Scientist: The target is a nucleotide modification associated domain-containing protein: MKTIKESSKYKKGDLYKGSKDKAIAYIEEHYPETAKEFQQIQFEQWHTFCKKQMDYGPSNISMGTSLVSEDEKRLSLVGLIVRINDKIQRLMNLIVKHNREAQNEPTIDAFKDLSVYGIIAQIVQNGKWGK

The starting design is a 94-residue minibinder: MRVRLELLEVLDSEETGNPYFLGKKRYHVHVPETGEDFYLDIAIVIFDGPNLYAVLLLMDEDAWILSLLMLPADIDDPEEAARRILEKFARARQ

Where do they meet?

Colleague: The binder's strands and loops lie across a mostly helical site. The target offers nonpolar side chains, including Y56, I61, M63, V78 and V82, among charged ones such as K52, R83 and D86. All structures and binding effects here are computed predictions, not measurements.

Scientist: The starting design is our first template, and the first trial makes two replacements in it, D62R and L66M. Binder D62 forms a salt bridge with target K52, and L66 rests against target Y56. How does the pair change binding?

Colleague: It leaves predicted binding about as is, so the template stays. R62 pairs with target D113 instead, and M66 still meets target Y56. One salt bridge may simply stand in for the other.

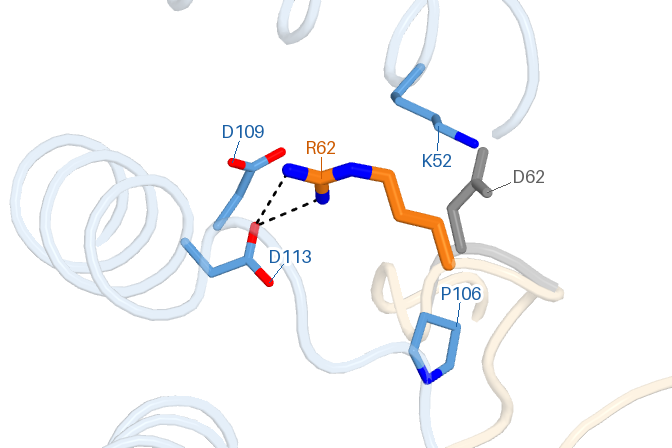
D62R, with the old side chain gray, the new one orange, and target K52, P106, D109 and D113 blue. Here and below, any dashes link polar atoms that lie close in one sampled model; some don't hold up in repeat predictions, and the text doesn't count them.

Scientist: Binder F47 lies against target R74, L75 and V78, while L69 only grazes target M63. How do F47Y and L69E change affinity?

Colleague: They probably leave it unchanged, by the predictions, and neither is kept. Both new side chains touch what the old ones did, although binder D48 loses its salt bridge to target R74.

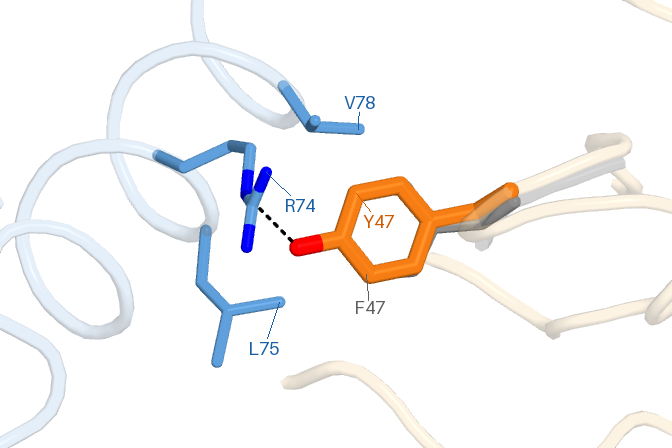
F47Y beside target R74, L75 and V78.

Scientist: F21, in a binder loop, contacts target I81, V82 and N85. Does binding survive F21I intact?

Colleague: Yes, and it is predicted to improve, so I21 enters the template. It keeps target V82 and N85 but gives up I81. A smaller, branched side chain may fit more easily, though the contacts alone don't explain the gain.

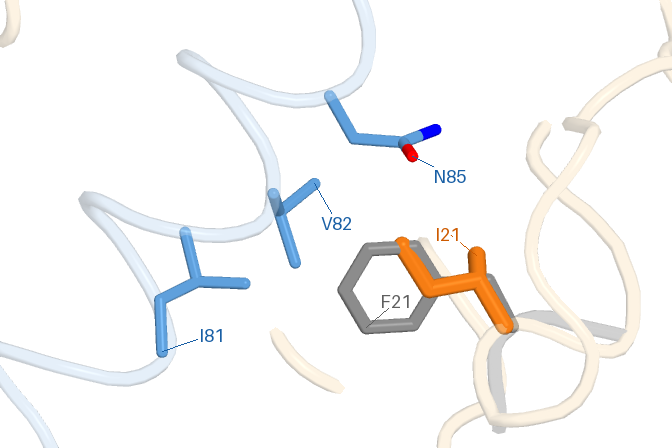
F21I beside target I81, V82 and N85.

Scientist: Binder T16 makes a backbone hydrogen bond to target N85, and S67 brushes target N60. Is binding impaired by T16L with S67N?

Colleague: Yes, modelled binding is impaired, and both are dropped. L16 adds a backbone bond to target Q89, N67 stays marginal, and binder K88 loses contact with target M63. Neither replacement can be blamed alone.

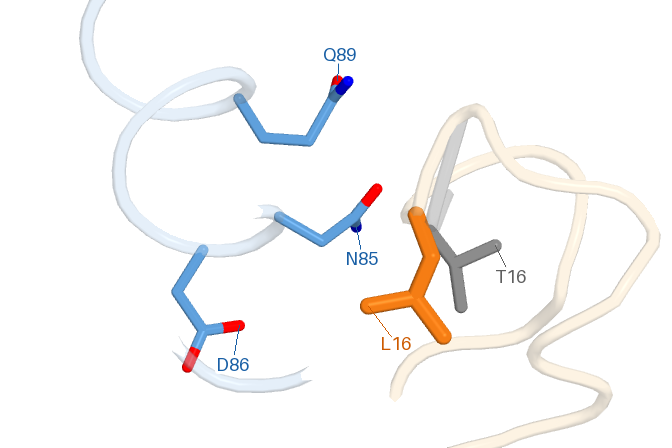
T16L with target N85, D86 and Q89.

Scientist: L57, on the binder's fourth strand, sits against target V82 and R83. What does L57K do to binding?

Colleague: It erodes predicted binding severely, so L57 stays. No reliable bound arrangement emerges. Lysine presumably puts a poorly solvated positive charge beside target R83, where leucine supplies nonpolar packing.

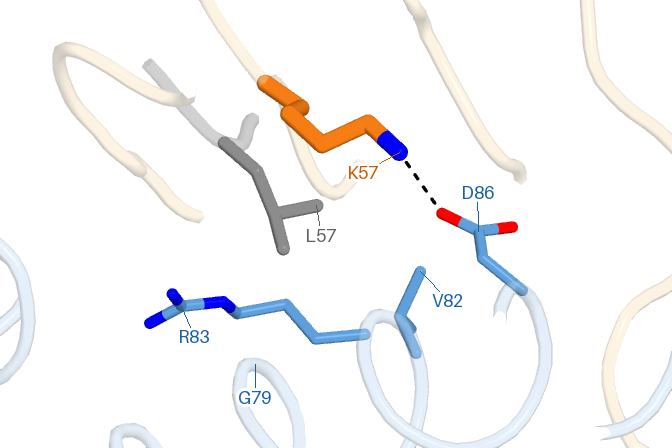
L57K with target G79, V82, R83 and D86.

Scientist: On the fifth strand, binder L68 touches target S76 and G79. How does L68R change affinity?

Colleague: It lowers the expected affinity and is not kept. Arginine hydrogen-bonds to the backbone of target I61 and S76 and reaches M63, but binder N18, I65 and K88 lose contacts. Its bulk or positive charge may unsettle a site that already holds target R83.

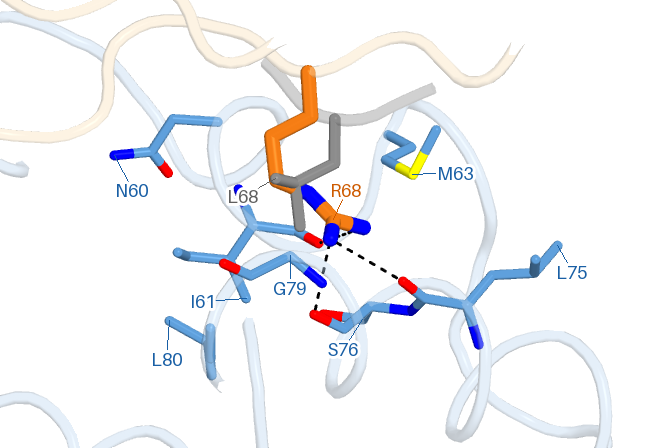
L68R among target I61, M63, S76 and G79.

Scientist: Does binding survive L68E, which replaces that same leucine by target S76 and G79 with an acid?

Colleague: Yes, essentially intact in the prediction, and the template stays. E68 shifts to target I61 and M63, while binder K88 leaves M63. The position seems to tolerate glutamate more readily than arginine.

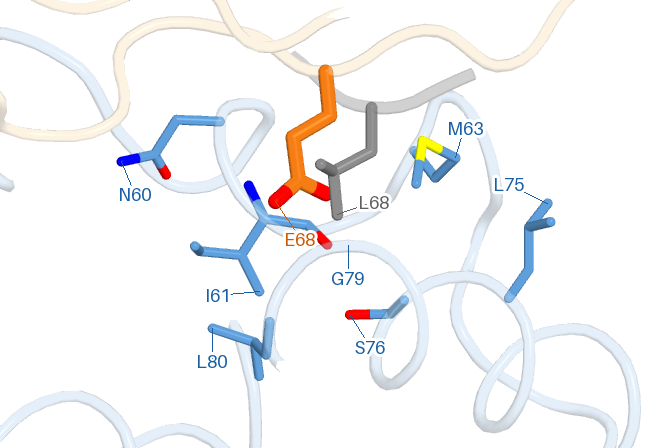
L68E among target I61, M63, S76 and G79.

Scientist: Is binding impaired by L68M, again starting from leucine against target S76 and G79?

Colleague: Not at all; predicted binding is greatly enhanced, and M68 joins the template. It keeps both contacts, adds target I61 and M63, and pairs backbone to backbone with target N60, though binder I65 loses I61. A flexible, unbranched side chain may let the strand settle closer.

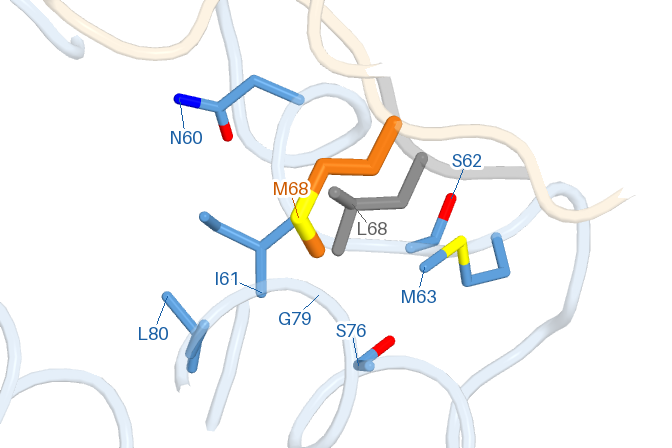
L68M among target N60, I61, M63, S76 and G79.

Scientist: Next come F47Y and A63G. Binder F47 covers target R74, L75 and V78, and the A63 backbone bonds to target R83. How does binding respond?

Colleague: The pair boosts computed binding, and both are carried forward. Y47 keeps the same partners, G63 adds a backbone bond to target Y117, and binder D48 loses its salt bridge. Glycine may ease the loop's turn, but neither replacement is tested alone, so the credit stays with the pair.

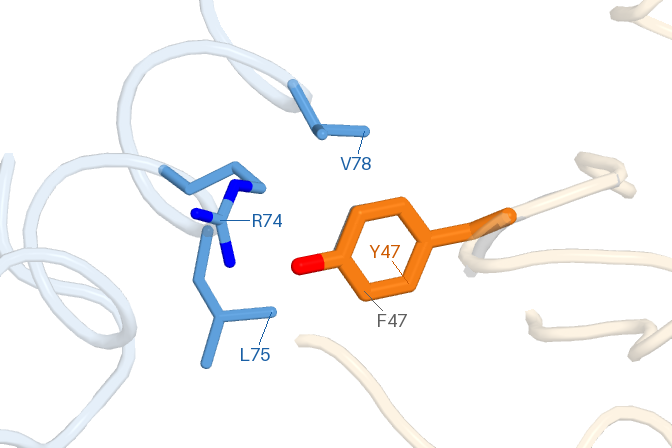
F47Y against target R74, L75 and V78.

Scientist: Binder L66, on the fifth strand, leans on target Y56. How does L66A change affinity?

Colleague: It is predicted to raise it, and the template takes A66. Alanine still touches target Y56, binder D62 now lies against target K52, and M68's backbone bond to target N60, which comes and goes, is back. Less bulk probably helps the neighbours seat themselves.

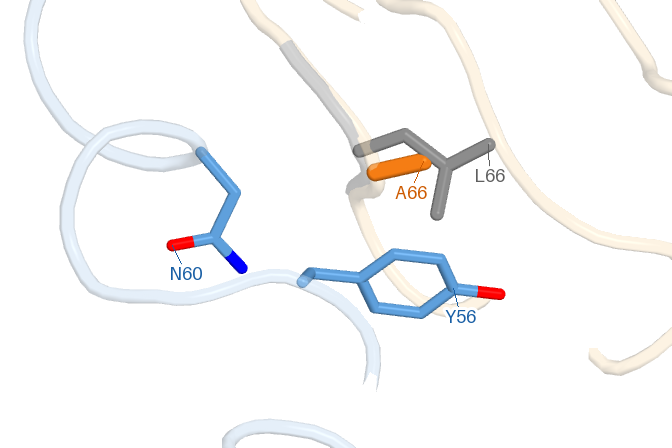
L66A with target Y56 and N60.

Scientist: Binder K24 forms a salt bridge with target D86, and M68 nestles among target I61, M63, S76 and G79. Does binding survive K24M with M68Q?

Colleague: Yes, modelled binding holds level, and neither is adopted. M24 hardly reaches target D86. Q68 keeps most of the packing and bonds to the backbone of target I61 and S76, so a neutral polar side chain seems workable there.

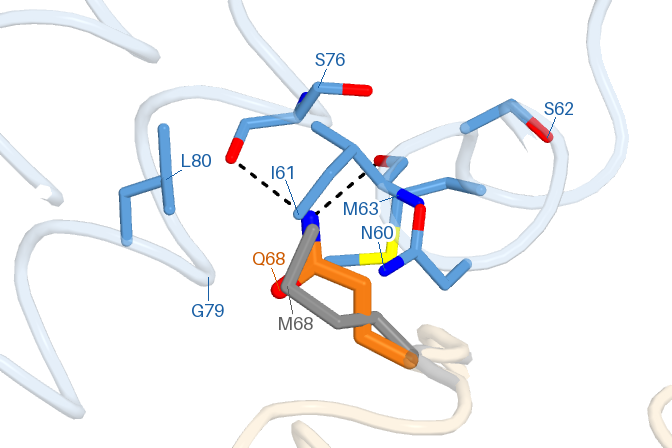
M68Q among target N60, I61, M63, S76 and G79.

Scientist: Is binding impaired by M68S, which shortens the side chain lying among those same target residues?

Colleague: No, it's predicted to be preserved, and M68 remains. Serine packs only against target M63, but the residue hydrogen-bonds to the backbone of target N60, S62, M63 and G64. Those bonds plausibly offset the lost packing.

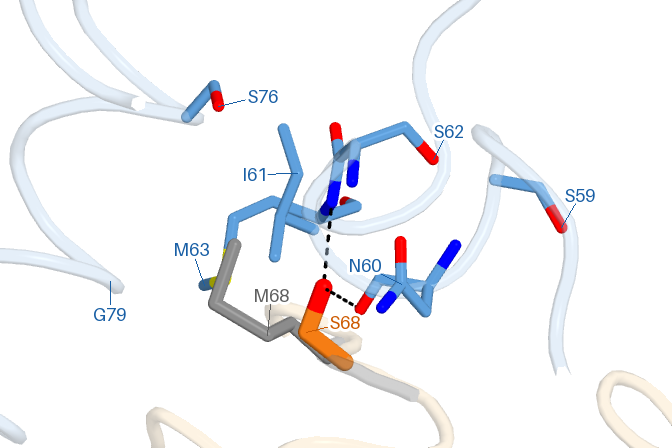
M68S with target N60, S62, M63, S76 and G79.

Scientist: Binder I65 tucks against target I61, R83 and Y117, and A66 meets target Y56. What do I65Y and A66K do to binding?

Colleague: They erode it in the prediction and are discarded. Y65 additionally reaches target L80 and G79, and K66 still meets target Y56, but binder D62 and F89 lose packing. Crowding is plausible, from either replacement or both.

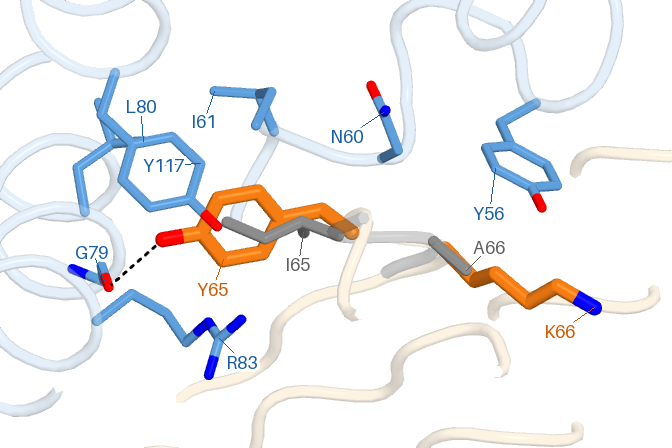
I65Y and A66K with target Y56, I61, G79, L80, R83 and Y117.

Scientist: How does K24T change affinity, given that lysine's salt bridge from the second strand to target D86?

Colleague: The expected affinity is about unchanged, as is the template. T24 makes no lasting target contact. The bridge looks dispensable, perhaps because binder R26 also pairs with target D86.

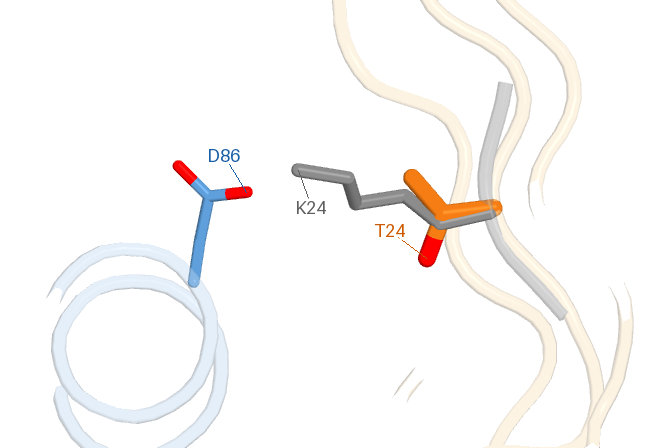
K24T near target D86.

Scientist: Does binding survive K24R at that same bridge to target D86?

Colleague: Yes, intact as modelled, and K24 stays. Arginine preserves the bridge, and binder K88 picks up target G64, with no evident benefit. That fits a permissive position.

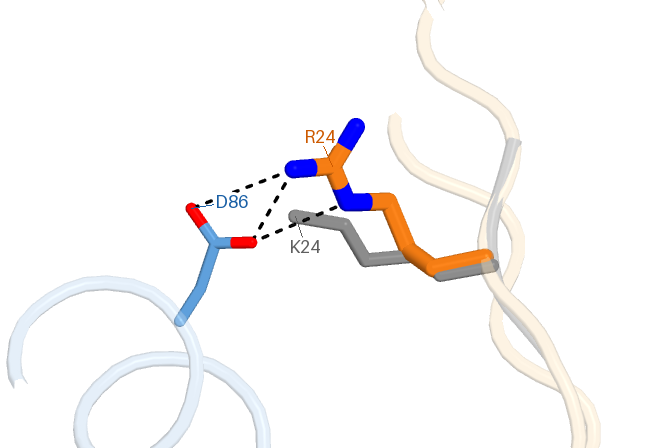
K24R near target D86.

Scientist: Binder loop residue D60 has a salt bridge to target K52 and both touches and hydrogen-bonds to target Y56. Is binding impaired by D60F?

Colleague: Yes, computed binding suffers, so D60 is retained. Phenylalanine lies against target Y56 but makes neither polar interaction. Binder D62, G63 and A66 lose contacts, while I65 and K88 gain some. The carboxylate probably helps anchor this loop.

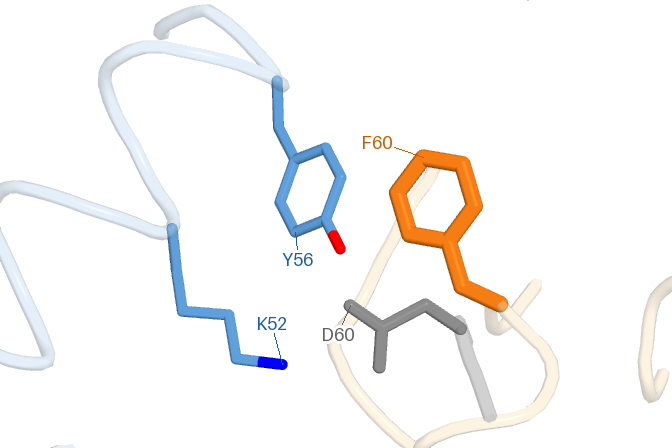
D60F with target K52 and Y56.

Scientist: Binder W64 spans target F49, K52, Y56 and V116 and bonds to Q53, while I65 touches target I61, R83 and Y117. How do W64Y and I65G change binding?

Colleague: They weaken predicted binding and are not kept. The hydrogen bonds at both positions persist, but Y64 loses target F49 and V116, and G65 loses all of isoleucine's packing. Reduced nonpolar contact is the likely cause, though the two effects can't be separated.

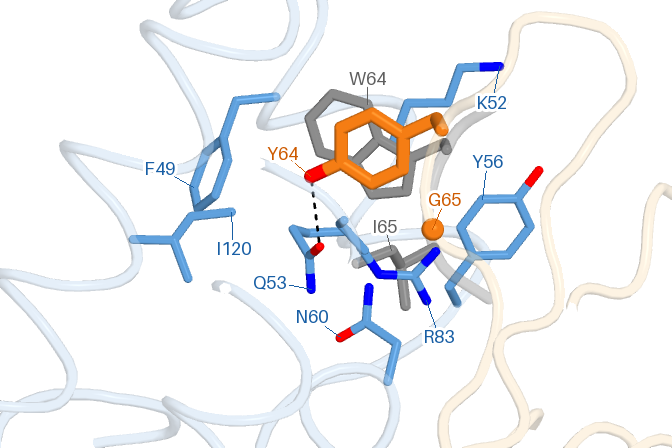
W64Y and I65G with target F49, K52, Q53, Y56, N60 and R83.

Scientist: Back at binder A66, beside target Y56, how does A66V change affinity?

Colleague: The prediction is little change, so alanine stays. Valine keeps target Y56, although binder D62, I65 and M68 shed contacts. It may still be compact enough for this spot.

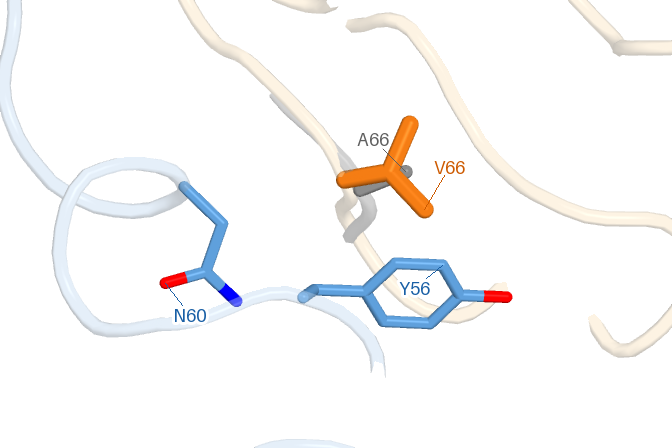
A66V with target Y56 and N60.

Scientist: Does binding survive I65L, where isoleucine contacts target I61, R83 and Y117?

Colleague: Yes, it is expected to stay intact, and the template keeps I65. Leucine loses target I61 but holds R83, Y117 and the backbone bond to N60. Similar size and hydrophobicity apparently suffice.

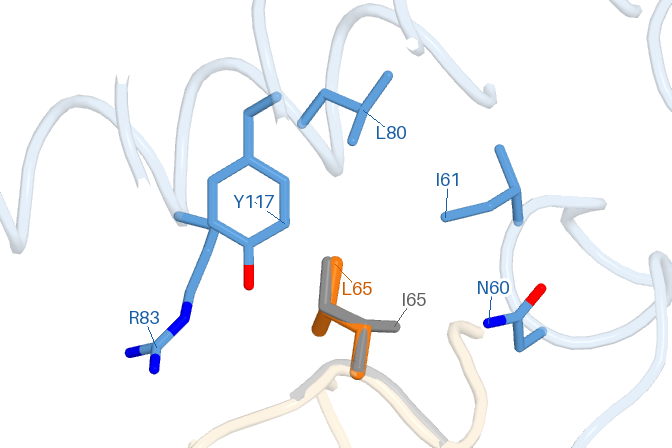
I65L with target N60, I61, R83 and Y117.

Scientist: Which design ranks best overall?

Colleague: The one carrying F21I, F47Y, A63G, L66A and L68M, which is predicted to bind far better than the start: MRVRLELLEVLDSEETGNPYILGKKRYHVHVPETGEDFYLDIAIVIYDGPNLYAVLLLMDEDGWIASMLMLPADIDDPEEAARRILEKFARARQ

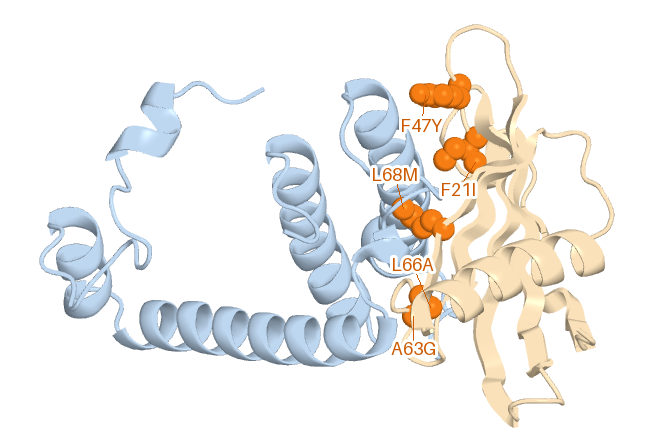
The final complex, with the target pale blue, the binder pale orange, and side chains that differ from the start as orange spheres.

Scientist: So what does this target want from a binder?

Colleague: The predictions favor nonpolar packing along the target helix bearing V78, V82 and R83, supplied by binder I21, V55, L57, M70 and an aromatic ring at 47. They also favor a closely fitted binder loop: D60 pairing with target K52 and Y56, W64 reaching target F49 and V116, and isoleucine or leucine at 65 against target R83 and Y117. Glycine at 63 is favored in company with Y47.

On the binder's fifth strand, they prefer a small side chain at 66, alanine or valine. At 68 they favor methionine over leucine, with serine and apparently glutamine doing about as well while bonding to the target's backbone. Binder position 24 is permissive.

They argue against lysine at 57 above all, then arginine at 68, phenylalanine at 60, and T16L combined with S67N. Enlarging 65 and 66 together, or shrinking 64 and 65 together, also costs predicted binding.